# Side-chain changes in a minibinder against a Roseburia nucleotide pyrophosphohydrolase

The target was a nucleotide pyrophosphohydrolase from Roseburia.

Target sequence: MQGKWVNLYNILKNIEEDFLDYQNRKNLLPIREQLNNIQEFAVWFLQKNPLGMDKEAFIQTKKEIIAILQDIVSAIEENDYVLMHDAITYGVMEYLKACNPELVEAE

Starting binder sequence: MLTEEEVREIAEKLVEINYDTLLELAQKEDEQLFLVVLHLLLEQNEPEFYKKIGYDYSKLSIEEIRLVRKEYRKLLKEFYEEYGPEGKKRRNN

Here is the predicted structure of the unmutated complex.
Amino acid sequence: MQGKWVNLYNILKNIEEDFLDYQNRKNLLPIREQLNNIQEFAVWFLQKNPLGMDKEAFIQTKKEIIAILQDIVSAIEENDYVLMHDAITYGVMEYLKACNPELVEAE
Amino acid sequence: MLTEEEVREIAEKLVEINYDTLLELAQKEDEQLFLVVLHLLLEQNEPEFYKKIGYDYSKLSIEEIRLVRKEYRKLLKEFYEEYGPEGKKRRNN
Repeated sequence: MQGKWVNLYNILKNIEEDFLDYQNRKNLLPIREQLNNIQEFAVWFLQKNPLGMDKEAFIQTKKEIIAILQDIVSAIEENDYVLMHDAITYGVMEYLKACNPELVEAE
Repeated sequence: MLTEEEVREIAEKLVEINYDTLLELAQKEDEQLFLVVLHLLLEQNEPEFYKKIGYDYSKLSIEEIRLVRKEYRKLLKEFYEEYGPEGKKRRNN
């Protein structure tokens, strides 16, 4: 599982670097191709509690993860690339880094 | 252009082919996680799911696909209300 999430992070990082390119800013197709991996990560995170959070912290984190996924849905439906970028960069990728210390060390 | 009845029929078939997944998630997850996970699953796998129910996804317009997605979300809410942890119905349906 750990290698799968590192791979997802790297894929999303490349997509987000391309997002900064003005010519690719509005293209949501690459993220749409990762939706299964994103939802699988979110479900795995909430099932396994890999950070060992206590009950109160876990409840709050669950609300945040659900909100991130809801923003992704809204961004797809409205073709809102700014909202998508924010949800991926400041949502999904932050949780991927939290679960994978090697990504933090490589920064 | 699909009629409202056809949109509902397609959405119902999409629920039917995913019944076991819907039931498992409804029993294990809260409603908001249930809804968003299944919406994402649909969007990622639409061509395959449509093929399973006898439709060619590539021949549907964007608007038709969006109408089906909207109806699918309504059916997911109904499913969770009936089969979720709080959703036992007194009617035994």

All structures and binding effects described here were predicted by computation, not measured.

## The middle of helix 2

The first design made the change V37→L in the binder's second helix, where valine rested against target V43. In predicted binding, it roughly matched the starting design, which remained the incumbent, or best design so far. Leucine kept that contact and also reached target Q39, so the site seemed to have room for a larger nonpolar side chain without rewarding it.

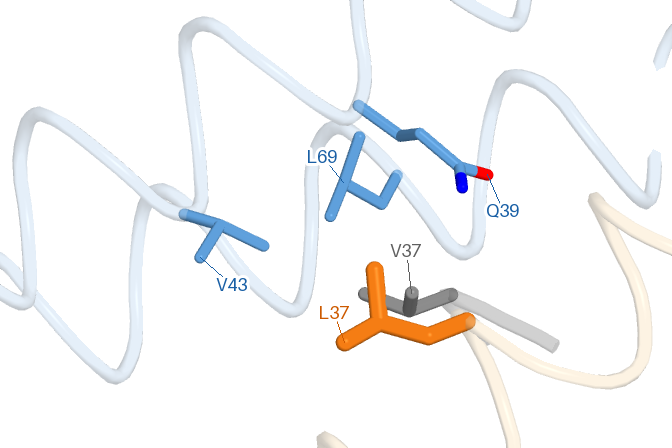
V37→L, with the old side chain in gray, the new one in orange, and target Q39, V43 and L69 in blue. Only one of the repeated predictions is pictured each time, with dashes for its possible hydrogen bonds; the text goes by what most predictions agree on, which may be fewer bonds.

One helical turn along, L41→I replaced a leucine that only grazed target N36. The variant gained predicted affinity and became the incumbent, so I41 was carried forward. Isoleucine packed against target Q39, perhaps because branching closer to the backbone put its bulk within reach of that residue.

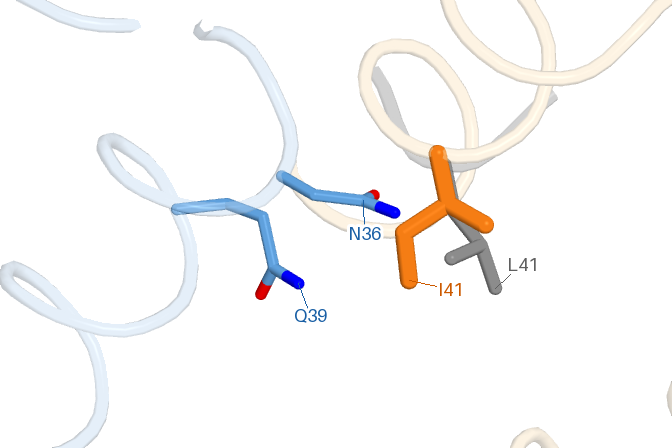
L41→I beside target N36 and Q39.

## The start of helix 2 and the preceding loop

L33→D changed a leucine that lay against target L46 and I66. The likely result was far worse binding. No reliable bound structure emerged, but a short, charged side chain would plausibly lose the nonpolar packing and be costly to strip of water.

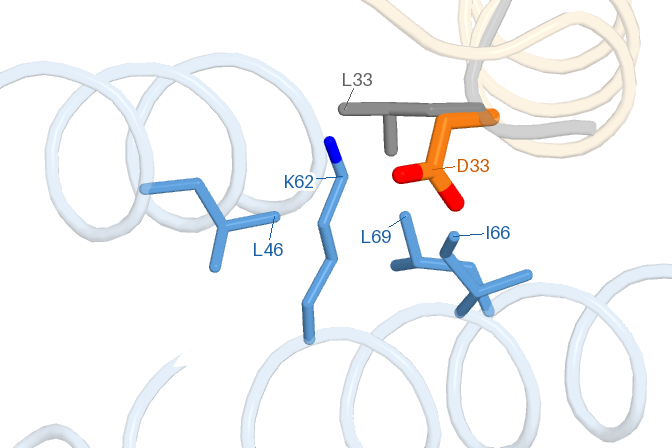
L33→D laid onto the incumbent's pose, with target L46, K62, I66 and L69.

In the loop, D30→Q replaced an aspartate that formed a salt bridge with target K62. Its computed effect on binding was unfavorable. Glutamine leaned on target I66 instead, while binder Q32 lost its own contact there. A neutral amide apparently could not make up for the charge pair.

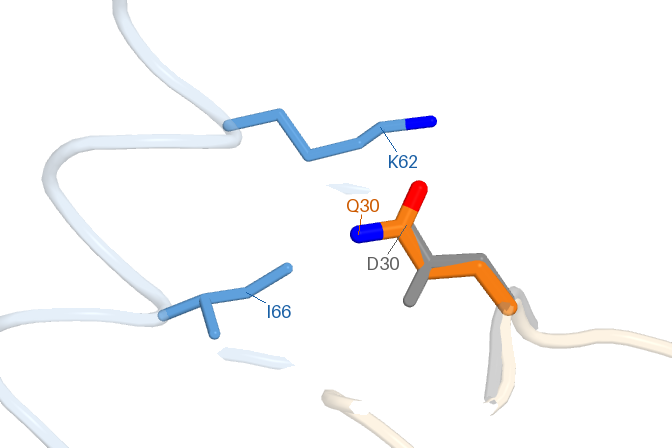
D30→Q near target K62 and I66.

## The end of helix 2 and the following loop

Q44→M altered a glutamine that packed against target E33, L35 and N36 and hydrogen-bonded to the backbone of each. Predicted affinity decreased. Methionine still touched target L35 and N36 but made none of those hydrogen bonds, which was the likely cost. Binder L40 and I41 also came away from target Q39, and binder Q32 lost its hydrogen bond to target Q70.

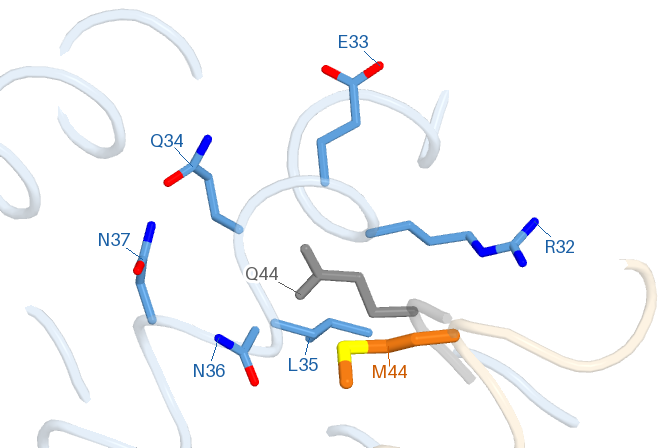
Q44→M against the target stretch from R32 to N37.

Y57→L changed a loop tyrosine that had no consistent contact with the target. With this change, the binder was expected to track the incumbent closely, and it was not kept. Leucine found no lasting partner either, so there was probably little to gain or lose.

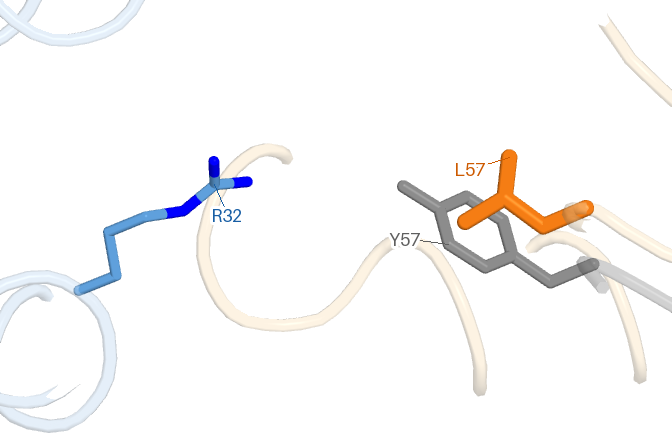
Y57→L shown with target R32.

Back on helix 2, N45→R replaced an asparagine that only brushed target N36. This design was predicted to underperform the incumbent. Arginine made no stable contact with the target, and the contacts did not explain the decline.

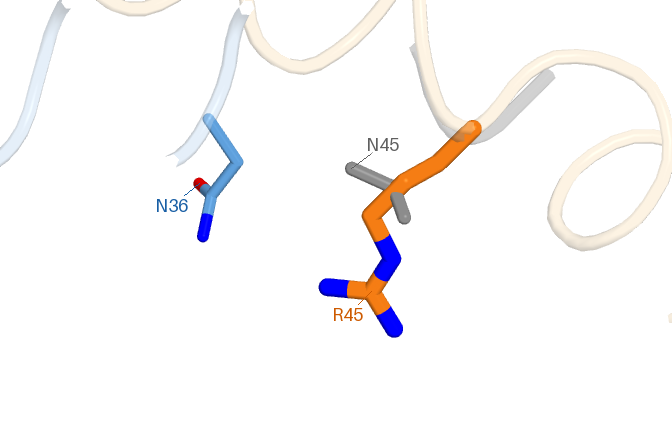
N45→R shown with target N36.

## Along the contact face of helix 2

V37→K changed the valine that, in the incumbent, touched target Q39 and V43. The variant showed a large loss of predicted affinity. It could not be placed on the target with confidence. Since leucine had been tolerated here, lysine's charge beside nonpolar target V43 was a likelier problem than added bulk alone.

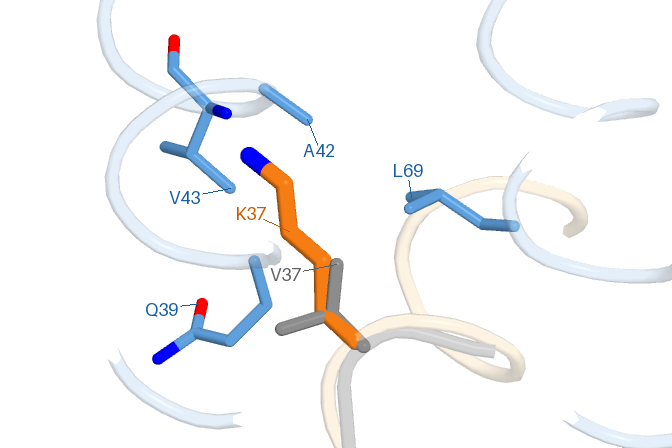
V37→K overlaid on the incumbent's pose, with target Q39, A42, V43 and L69.

L33→Y put an aromatic ring in place of the leucine contacting target L46 and I66. In short, the prediction was much weaker binding. The bound arrangement was uncertain, but the rigid ring and its hydroxyl may have fitted poorly where leucine sat. Together with the aspartate result, this suggested that both shape and polarity mattered here.

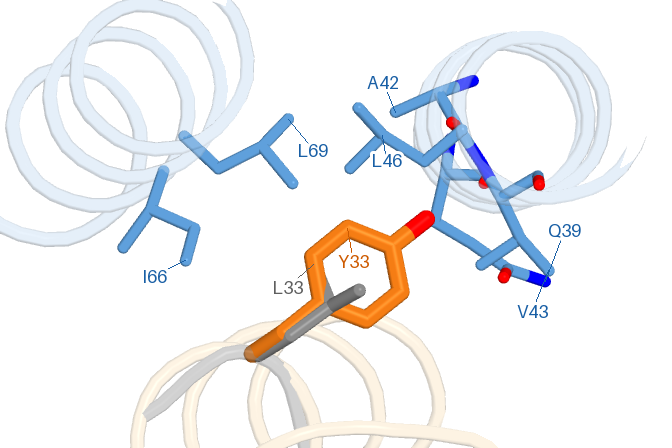
L33→Y laid onto the incumbent's pose, among target residues including V43, L46, I66 and L69.

L40→R replaced a leucine nestled among target L35, Q39, L69 and V73. The computed verdict on binding was strongly unfavorable. There was no dependable complex to inspect, though a large charged group would presumably be hard to accommodate in such mostly nonpolar surroundings.

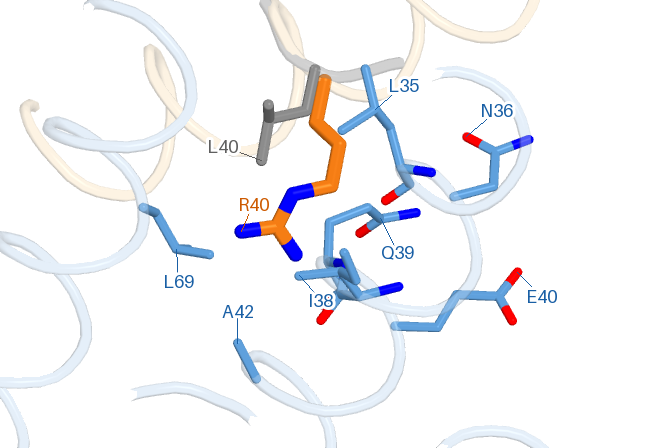
L40→R overlaid on the incumbent's pose, with target residues including L35, N36, Q39 and L69.

Q44→N shortened the glutamine that hydrogen-bonded to the backbone of target E33, L35 and N36. Modelled affinity for the target fell. Asparagine retained only packing against target L35. Elsewhere, binder Q32, L40 and E43 lost their respective interactions with target Q70, L69 and R32. Methionine had offered length without an amide, and asparagine an amide without the length, so the position appeared to need both.

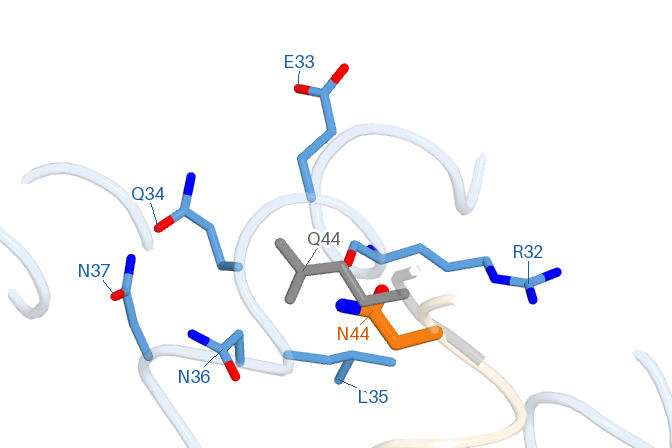
Q44→N beside the target stretch from R32 to N37.

## The surface around target V73

E43→L replaced a glutamate that formed a salt bridge and a backbone hydrogen bond with target R32, while sitting near the like charge of target E77. With this change, the binder was expected to outbind the incumbent by a wide margin, and it became the new incumbent, carrying L41→I/E43→L.

Leucine kept the backbone hydrogen bond and packed against target V73 and I76. Binder E46 took up a salt bridge with target R32, binder L40 reached target I72, and binder R66 hydrogen-bonded to the backbone of target E77. The gain probably came from relieving repulsion and covering nonpolar surface while another residue supplied the charge pair.

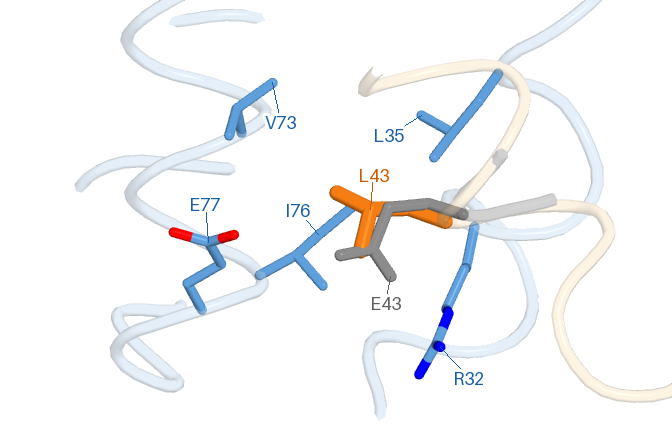
E43→L among target R32, L35, V73, I76 and E77.

H39→M changed a histidine that rested on target V73 and hydrogen-bonded to target E77. The design outperformed the incumbent in predicted binding and replaced it, adding M39 to the retained changes. Methionine kept the contact with target V73 and gave up the hydrogen bond. A flexible nonpolar chain may have suited that valine better, although no new contact accounted for the gain.

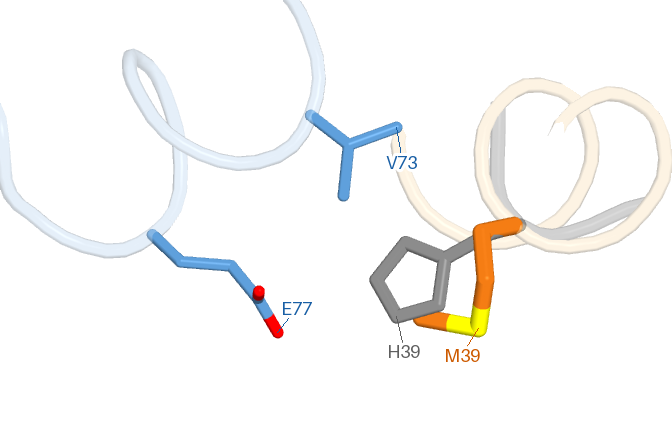
H39→M beside target V73 and E77.

L40→K replaced the leucine that now touched target L35, Q39, L69, I72 and V73. The variant lost predicted affinity. Lysine stayed against target L35 and Q39 and hydrogen-bonded to target N36 and Q39, but left the other three. Binder L43 and Q44 gained contacts, while binder E29, L33 and M39 lost some. As with arginine, a charged side chain seemed a poor substitute for leucine's packing. The penalty was smaller, but the two were tested in different incumbents.

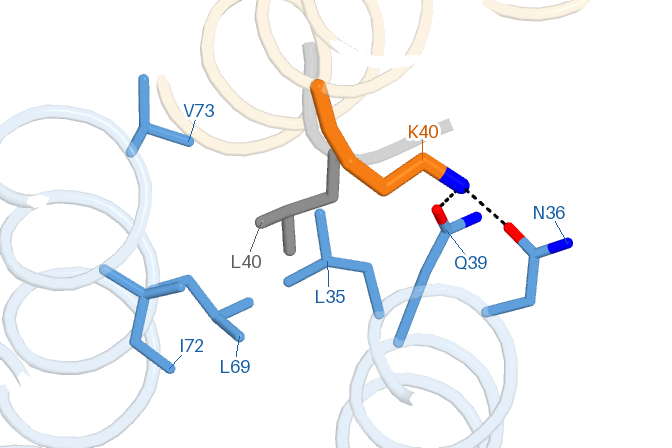
L40→K among target L35, N36, Q39, L69, I72 and V73.

## The flanks of the interface

L33→E returned to the leucine lying on target L46 and I66. The prediction pointed to worse binding. Glutamate preserved both contacts, and binder L43 and Q44 added others, but binder E29, D30 and Q32 lost their respective interactions with target Q47, K62 and I66. Charge on this nonpolar patch may have unsettled the neighboring residues. Glutamate's extra carbon could explain why it cost less than aspartate, though here too the incumbent differed.

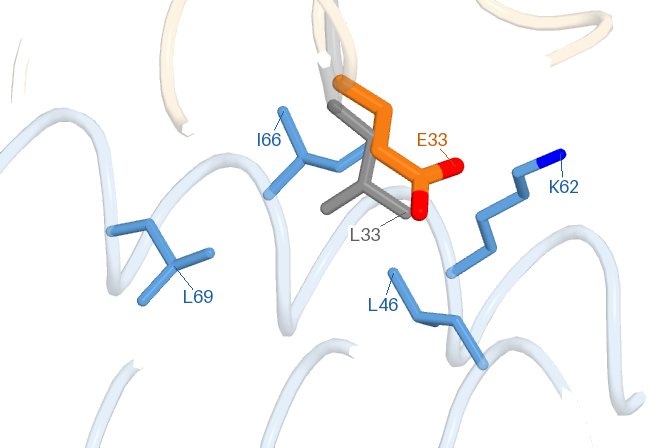
L33→E with target L46, K62, I66 and L69.

Y57→E changed the loop tyrosine, which in this incumbent just skimmed target R32. Its computed effect on binding was about neutral, and the incumbent stayed. Glutamate formed no persistent contact despite that arginine's opposite charge. As with leucine, the position seemed too peripheral to matter much.

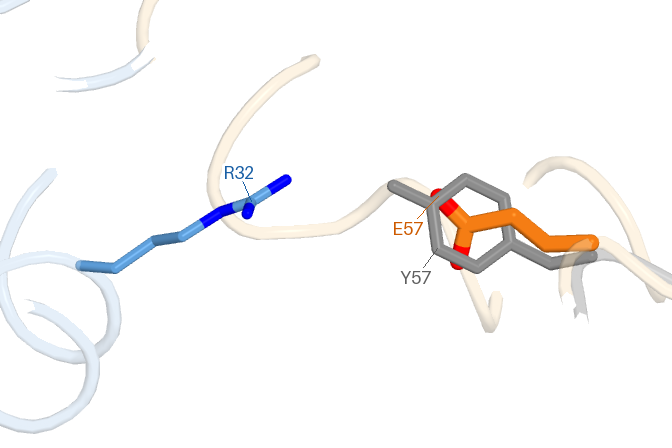
Y57→E shown with target R32.

## The interface as a whole

The best design carried H39→M/L41→I/E43→L. Its predicted binding was far better than that of the starting design, and its interface was modelled with confidence.

Final binder sequence: MLTEEEVREIAEKLVEINYDTLLELAQKEDEQLFLVVLMLILLQNEPEFYKKIGYDYSKLSIEEIRLVRKEYRKLLKEFYEEYGPEGKKRRNN

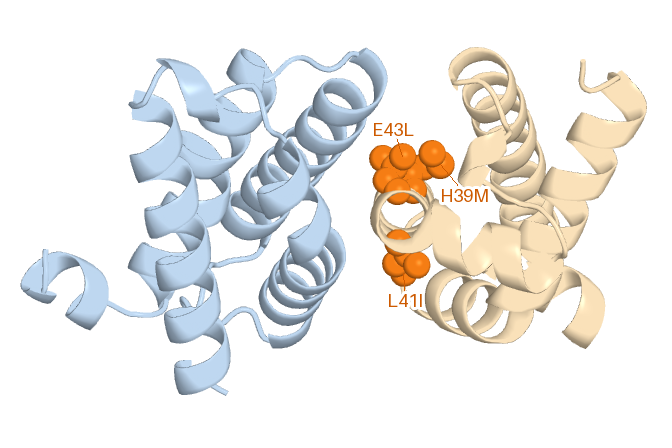
The final complex, with the target in pale blue, the binder in pale orange, and the side chains of H39→M/L41→I/E43→L as orange spheres.

The predictions favored a nonpolar, nonaromatic face along binder helix 2. Leucine suited position 33 against target L46 and I66, position 40 among target L35, L69, I72 and V73, and position 43 against target V73 and I76. Methionine was preferred at binder position 39 and isoleucine at 41, while 37 accepted valine or leucine.

Around that face, they favored specific polar partners: binder D30 for target K62, and binder Q44, whose amide could reach the target backbone. Binder position 57 tolerated both replacements tried. The binder changes to avoid, on these predictions, were charge at 33, 37 or 40, tyrosine at 33, arginine at 45, an acid at 43 beside target E77, and loss of either the charge at 30 or the glutamine at 44.